# Side-chain swaps in a nanobody against an Hsp90 activator homologue

The target is the Activator of Hsp90 ATPase homologue 1/2-like C-terminal domain-containing protein from Bacilli.

Target sequence: MSSSIWINAEAEKVWQAMTEGPSLSQWYAPGSTWDIPKLAAGEKMTFTLMPNVHNQLSEPLPMQLTIQQVKKHEIFSFYLEVPETVIAMTLAEQHNGTTVSFNMQGYDASLANLKALLEDKDIPYPS

Starting nanobody, numbered sequentially: QVQLQESGGGLVQPGGSLRLSCAASGFTFTSYIMSWVRQAPGEGREWVSSITPRGLQTYYADSVKGRFTIARDNVKNTLYLLMDSLKSDDTAVYYCARLHGIAISSSSWGQGTQVTVSS

Structure prediction before any mutation:
Amino acid sequence: MSSSIWINAEAEKVWQAMTEGPSLSQWYAPGSTWDIPKLAAGEKMTFTLMPNVHNQLSEPLPMQLTIQQVKKHEIFSFYLEVPETVIAMTLAEQHNGTTVSFNMQGYDASLANLKALLEDKDIPYPS
Amino acid sequence: QVQLQESGGGLVQPGGSLRLSCAASGFTFTSYIMSWVRQAPGEGREWVSSITPRGLQTYYADSVKGRFTIARDNVKNTLYLLMDSLKSDDTAVYYCARLHGIAISSSSWGQGTQVTVSS
């Protein structure tokens, strides 16, 4: 099963929100930061998971991710340590908007945040 | 569904050692960051240590650095905490937790195992 949402926004706006660190920090896991020095396959990026009520952390956990695929307006995927942990986000233009899908369950709240962000509404899951 | 079962706690003297285990089932263990969290009487929960899905990165609270070692066995779906040089301040119930590392979903917890350090 996968998580999916339709967004009333152009693919370019959705793509920017999925691939730019400051935007990712607002919707993916709000407050956690993304450092993406180069958006290209094989490159490293750092996701820093911040303390929150769900994870009980007392300090940030910086994790190095490896970018797997970057195909503009199609797919952005990356993995932690080994390709078997890959997280992939895909875009499809539909009904004058854009559908974003994750390759696994568990991202419905993040996707709802992304939709709200791009439709100029308050994000529903700030933490 | 998700089940986490801690074991290996006990009574130990200061300076002693213990090894905690957490048996995991009901989810794909190898896909998650796993953590140890502890709670002393009358206090809030305190994060102790975390380990990445394949074990290449480990993280420790300052209070346990150099004394505790987190490890995982992805064949047996088991998380470990090796505790050396135990102090009275380490007395707590220790919980195994599945951390939903990149998503904002809630964590899952075990029942806990008691560690008591006293002379």

All structures and binding effects here are a model's predictions, presumably reasonable but never measured.

## Design 1: P53A, R54K

Q: Consider P53A with R54K. Do they raise, lower or preserve binding?

A: They lower predicted binding. The binder's Pro53 rests against target Leu80 and Thr85; alanine trades that for a backbone hydrogen bond to target Glu81. Lysine keeps arginine's contacts, so the missing ring is the likelier cause.

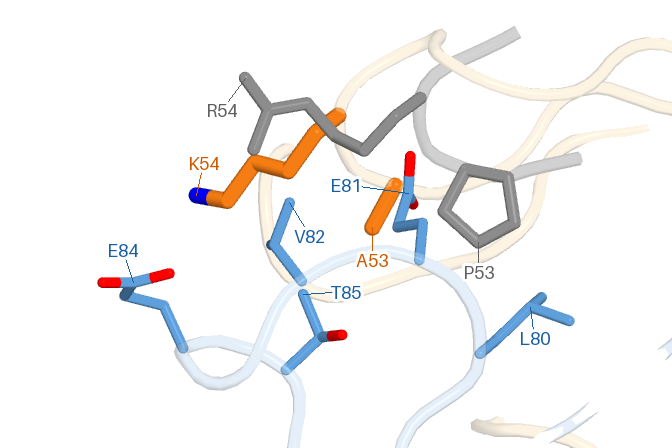
P53A and R54K near target Leu80, Glu81 and Thr85, with old side chains gray, new ones orange and target residues blue. In every panel, a dashed line is a polar contact in that particular model; a bond that most other predictions lack is treated as absent in the text.

## Design 2: S50Y, Y59I

Q: Is S50Y with Y59I an improvement over the parent sequence?

A: No, a predicted step backward. The binder's Tyr50 meets target Leu57 and Leu61, but isoleucine cannot make Tyr59's hydrogen bond to the target's Pro62 backbone. The pose shifts, shedding framework contacts.

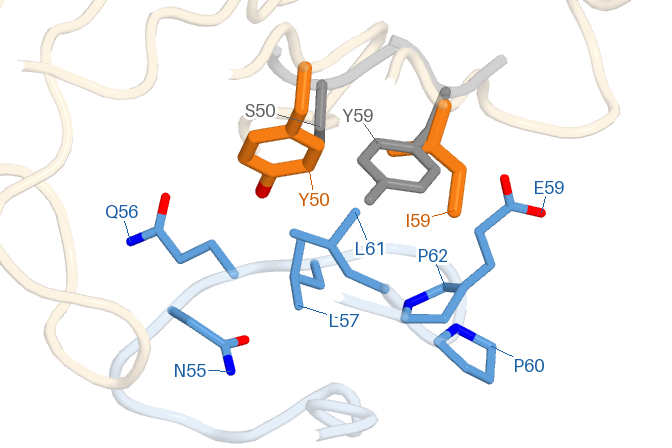
S50Y and Y59I near target Leu57, Leu61 and Pro62.

## Design 3: I102Y

Q: If you tried I102Y, what would you anticipate?

A: A predicted improvement. This CDR3 residue leaves target Phe47 and Ile87 for Tyr28 and Ala29, which may suit a broad ring, and its backbone bonds to target Asn52. This becomes the parent sequence.

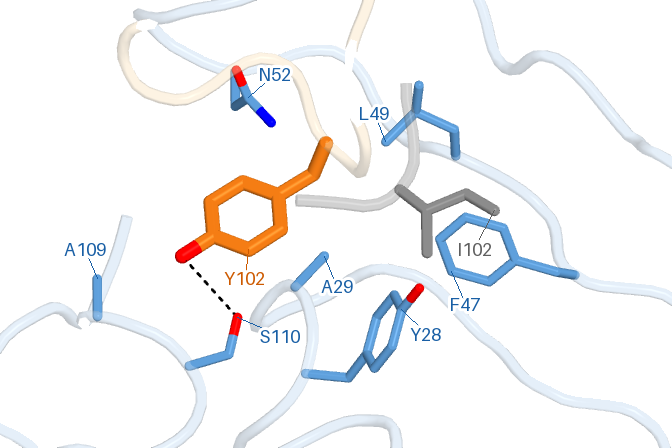
I102Y near target Tyr28, Ala29 and Asn52.

## Design 4: S31T, Y59D, S107V

Q: Tell me whether S31T, Y59D and S107V leave binding better or worse.

A: Worse, as modelled. The binder's Asp59 loses target Pro62 and puts charge beside hydrophobic Leu61, a plausible cost. Binder Thr31 meets target Glu84, while the new valine finds no lasting partner.

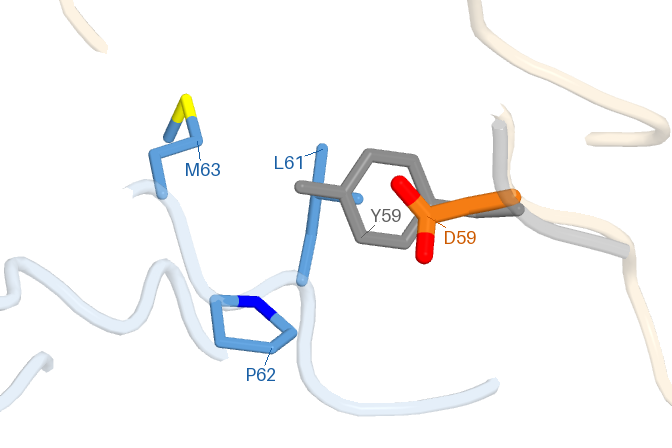
Y59D near target Leu61 and Pro62.

## Design 5: R54N, G55I, Y102D

Q: Your view, please: do R54N, G55I and Y102D make the binder stick better?

A: No, predicted binding is far worse. No reliable pose emerges, so contacts cannot explain it. Losing the binder's Tyr102 ring and Arg54's salt bridge to target Glu84 may contribute.

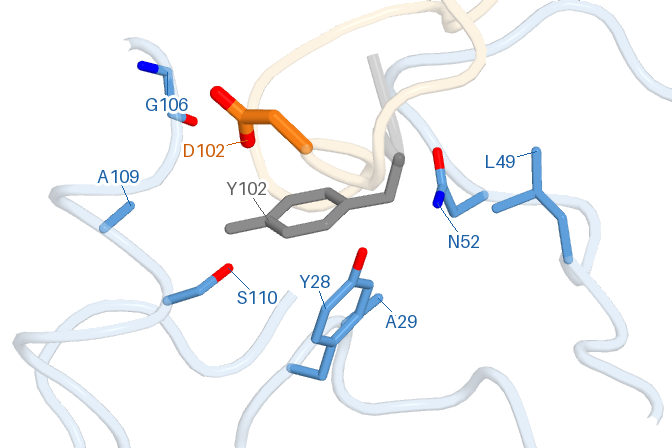
Y102D near target Tyr28, Ala29 and Asn52.

## Design 6: Y59K, Y102F

Q: I'm deciding whether to order Y59K with Y102F. Better or worse?

A: Far worse; predicted binding drops. The binder's Phe102 enters a hydrophobic pocket including target Phe47, Leu65 and Ile87, but loses the backbone bond to Asn52. Binder Lys59 lets go of target Pro62. Either swap could be responsible.

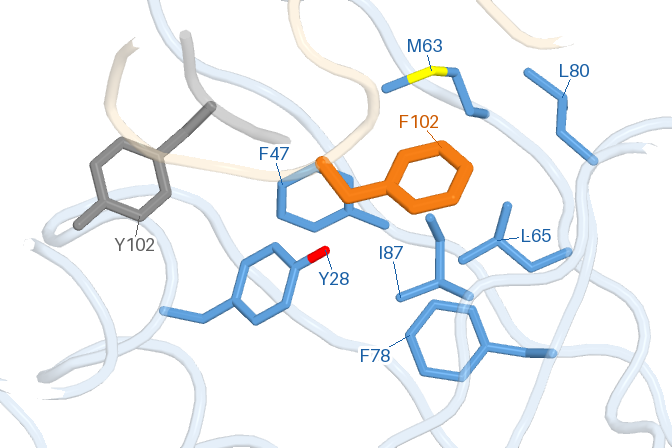
Y102F near target Phe47, Leu65 and Ile87, with the old binder overlaid on the new pose.

## Design 7: T52S, P53A, I104V

Q: Consider T52S, P53A and I104V. Does binding rise, fall or hold?

A: It falls sharply in the prediction. Serine keeps threonine's contacts, and valine gains a backbone bond to target His54. Alanine again abandons target Leu80 and Thr85, though that hardly explains so large a drop.

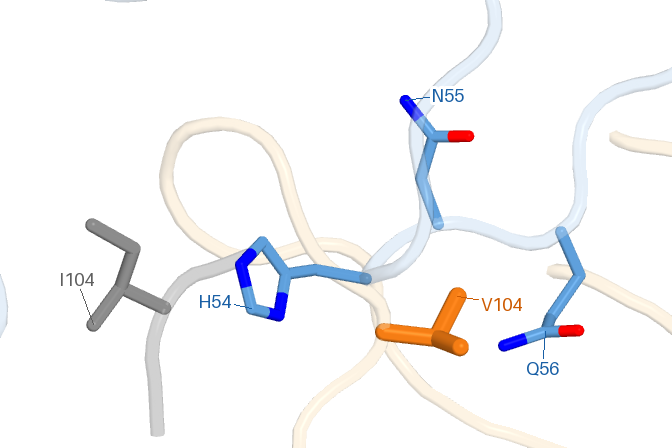
I104V near target His54 and Asn55, with the old binder overlaid on the new pose.

## Design 8: I104Y

Q: Is I104Y an improvement over the parent sequence?

A: No, it is predicted to be on par and is not kept. Isoleucine only grazes target His54, whereas tyrosine reaches Ala109. Binder Tyr102 loses its bond to target Asn52, perhaps cancelling the gain.

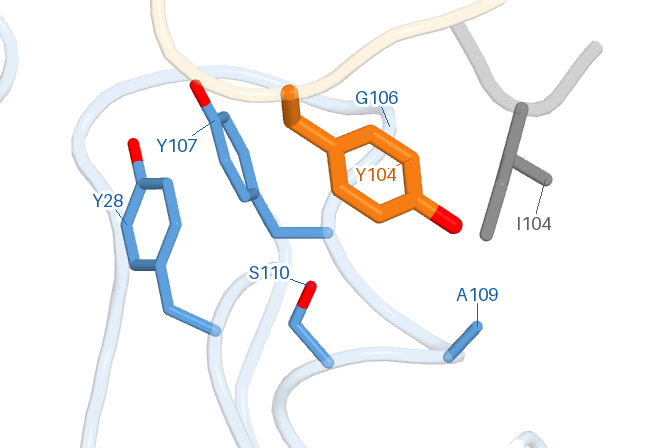
I104Y near target Ala109, with the old binder overlaid on the new pose.

## Design 9: S31Y, P53A

Q: What would you anticipate from S31Y with P53A?

A: A predicted decline. The tyrosine merely brushes target Glu84, offering little to offset the loss of proline's contacts with target Leu80 and Thr85.

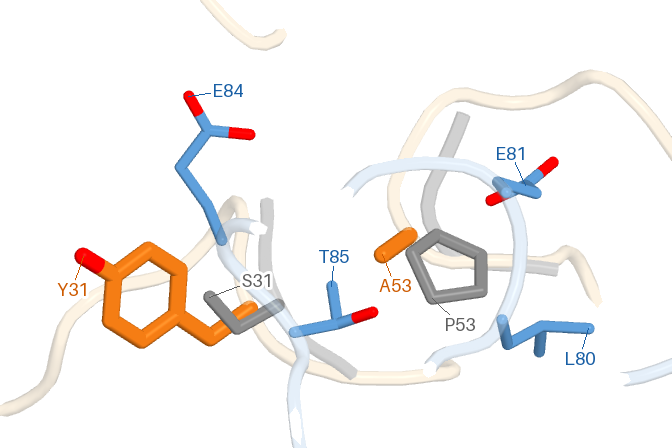
S31Y and P53A near target Leu80, Glu84 and Thr85.

## Design 10: A103G, I104L

Q: Tell me whether A103G with I104L leaves binding better or worse.

A: Far better, as modelled. The binder's Leu104 settles against target Tyr28, Ala29 and Tyr107. Binder Tyr102 now occupies the hydrophobic pocket, hydrogen bonding to the backbones of target Phe78, Leu80 and Thr85. Glycine's flexibility and leucine's shape may together permit this rearrangement. This becomes the parent sequence.

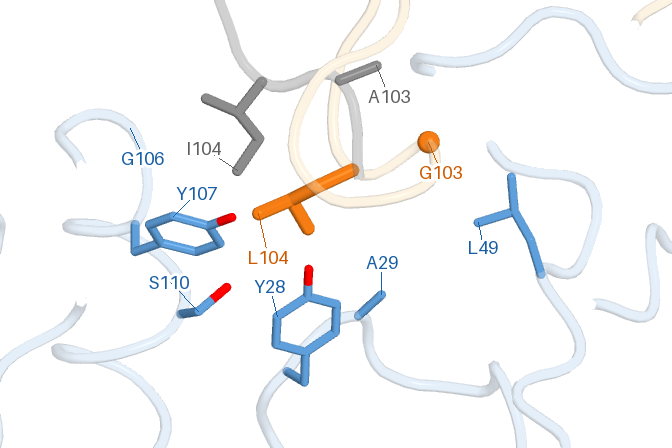
A103G and I104L near target Tyr28, Ala29 and Tyr107, with the old binder overlaid on the new pose.

## Design 11: L56K, L104W

Q: Do you think L56K and L104W make the binder stick better?

A: No, predicted binding is much worse. Lysine keeps the contacts with target Glu81. Tryptophan gains target Pro30 and Ser127 but leaves Tyr107, and binder Lys65 loses its salt bridge to target Glu59. The extra bulk may disturb the fit.

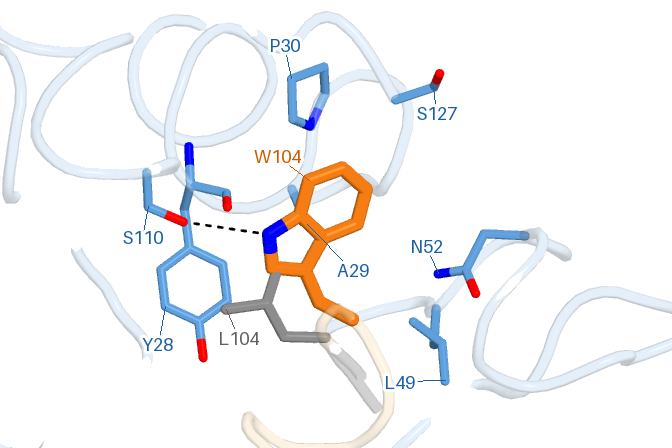
L104W near target Tyr28, Pro30 and Ser127.

## Design 12: Y102R

Q: Before I order Y102R, is it better or worse than the parent sequence?

A: Far worse, by prediction. Arginine lies by target Ala29 and His54, forfeiting the pocket and tyrosine's hydrogen bonds there. Its charge probably suits that greasy site poorly.

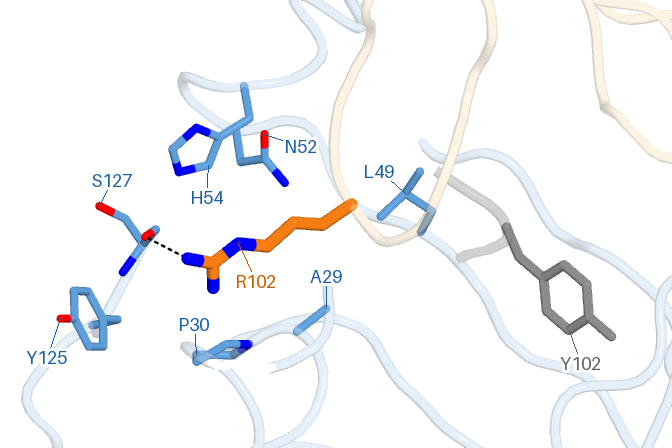
Y102R near target Ala29 and His54, with the old binder overlaid on the new pose.

## Design 13: P53L, Y102F

Q: Consider P53L with Y102F. Do they raise, lower or preserve binding?

A: They greatly lower predicted binding. Leucine retains proline's partners. Phenylalanine stays in the pocket but has no hydroxyl to bond with the target backbone, a likely cost, though proline's rigidity may matter too.

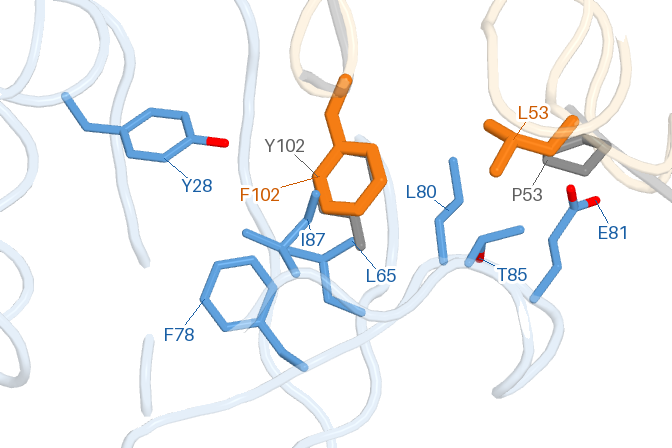
P53L and Y102F near target Phe78, Leu80 and Thr85.

## Design 14: T52F, Y59L

Q: Is T52F with Y59L an improvement?

A: No, a large predicted step backward. The binder's Phe52 gains target Met63, but the swaps remove hydroxyls that bond to target Glu81 and Pro62. Binder Leu56 also loses Glu81. Added hydrophobic surface seems a poor substitute.

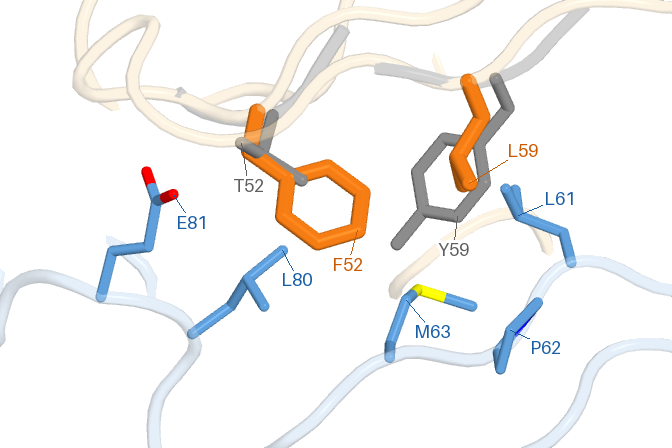
T52F and Y59L near target Pro62, Met63 and Glu81.

## Design 15: Y59F, G103R, S106T

Q: If you tried Y59F, G103R and S106T, what would you expect?

A: A predicted decline. Phenylalanine keeps target Leu61 but loses Pro62. Arginine bonds to target His54, while threonine makes no stable contact. Binder His100 loses target Tyr107, suggesting that CDR3 is also unsettled.

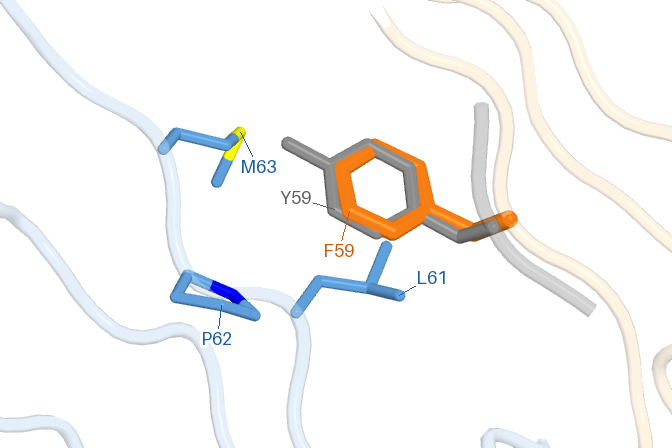
Y59F near target Leu61 and Pro62.

## Design 16: T30S, Q57R, S106I

Q: Tell me whether T30S, Q57R and S106I leave binding better or worse.

A: Better, as modelled. Where serine only skims target His54, the binder's Ile106 pairs with it backbone to backbone and lies against target Asn55 and Gln56. Binder Ser30 gains a hydrogen bond to target Glu84, while the arginine stays peripheral. Either gain could matter, and all three swaps enter the parent sequence.

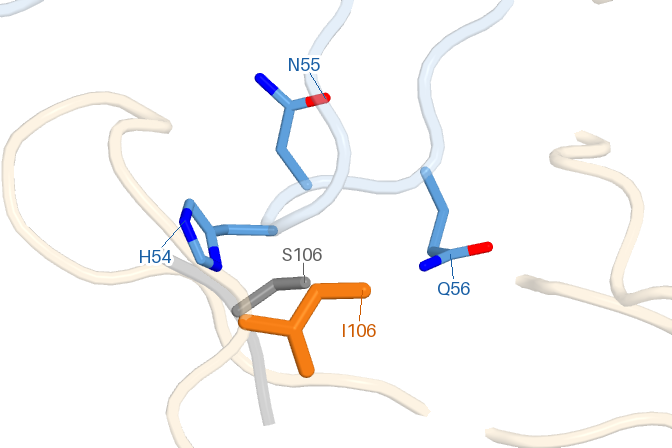
S106I near target His54, Asn55 and Gln56.

## Design 17: H100L, Y102F

Q: In your view, do H100L and Y102F make the binder stick better?

A: No, predicted binding is far worse. Leucine loses histidine's hold on target Gly106 and Tyr107, including a hydrogen bond. Phenylalanine fills the pocket without tyrosine's bonds. Both losses plausibly contribute.

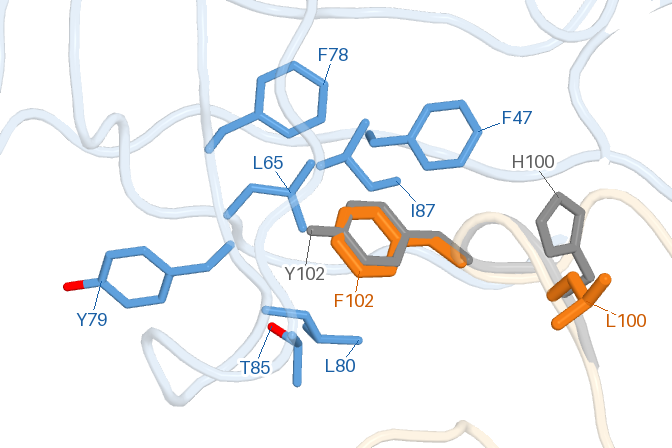
H100L and Y102F, shown with target Phe78, Leu80 and Thr85.

## Design 18: R57Q, H100L, Y102F

Q: Suppose I order R57Q, H100L and Y102F. Better or worse than the parent sequence?

A: Worse; predicted binding drops. The same CDR3 bonds vanish, and glutamine, like arginine, only brushes target Pro62 and Glu81. The milder drop suggests binder Arg57 is dispensable, though its contacts do not explain the difference.

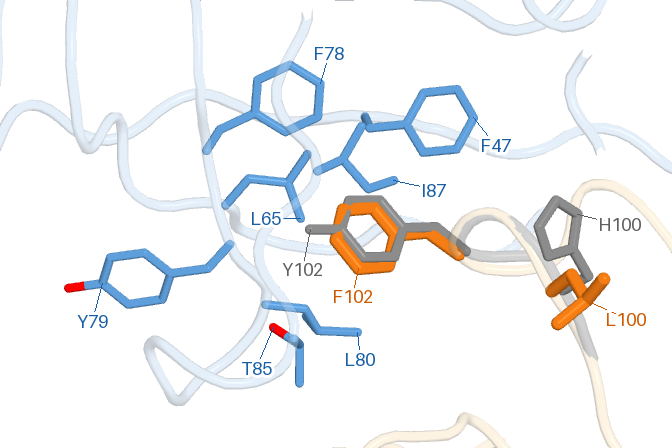
H100L and Y102F, shown with target Phe47, Leu65 and Ile87.

## What the predictions favor

Design 16 ranks highest, with predicted binding far better than the start. It carries T30S, Q57R, I102Y, A103G, I104L and S106I.

Its sequence: QVQLQESGGGLVQPGGSLRLSCAASGFTFSSYIMSWVRQAPGEGREWVSSITPRGLRTYYADSVKGRFTIARDNVKNTLYLLMDSLKSDDTAVYYCARLHGYGLSISSWGQGTQVTVSS

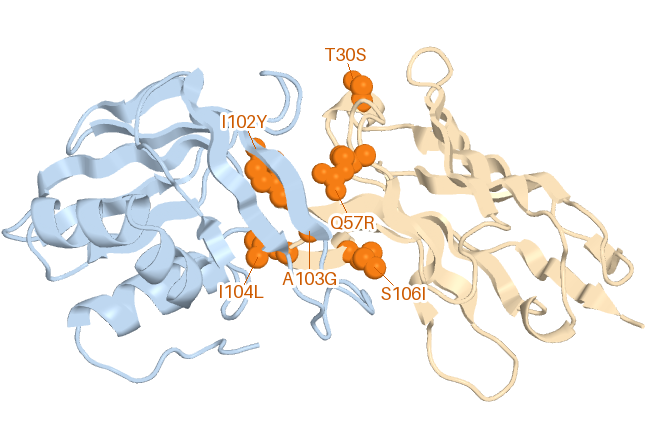
The final complex, with the target pale blue, the binder pale orange and side chains that differ from the start as orange spheres.

In CDR3, the predictions favor Tyr102, whose ring fills a hydrophobic pocket while its hydroxyl reaches the target backbone. Around it they favor flexible Gly103, moderately sized Leu104 against target Tyr28 and Tyr107, His100 bonding to target Gly106, and Ile106 along target His54 to Gln56.

In CDR2, they favor small, polar Thr52 at target Glu81, Pro53 against target Leu80 and Thr85, and Tyr59, which covers target Leu61 and bonds to Pro62.

They disfavor charge at binder position 102. Judging from combined swaps, they also disfavor tryptophan at 104, replacing Pro53, and removing the hydroxyl from Tyr59 or Tyr102.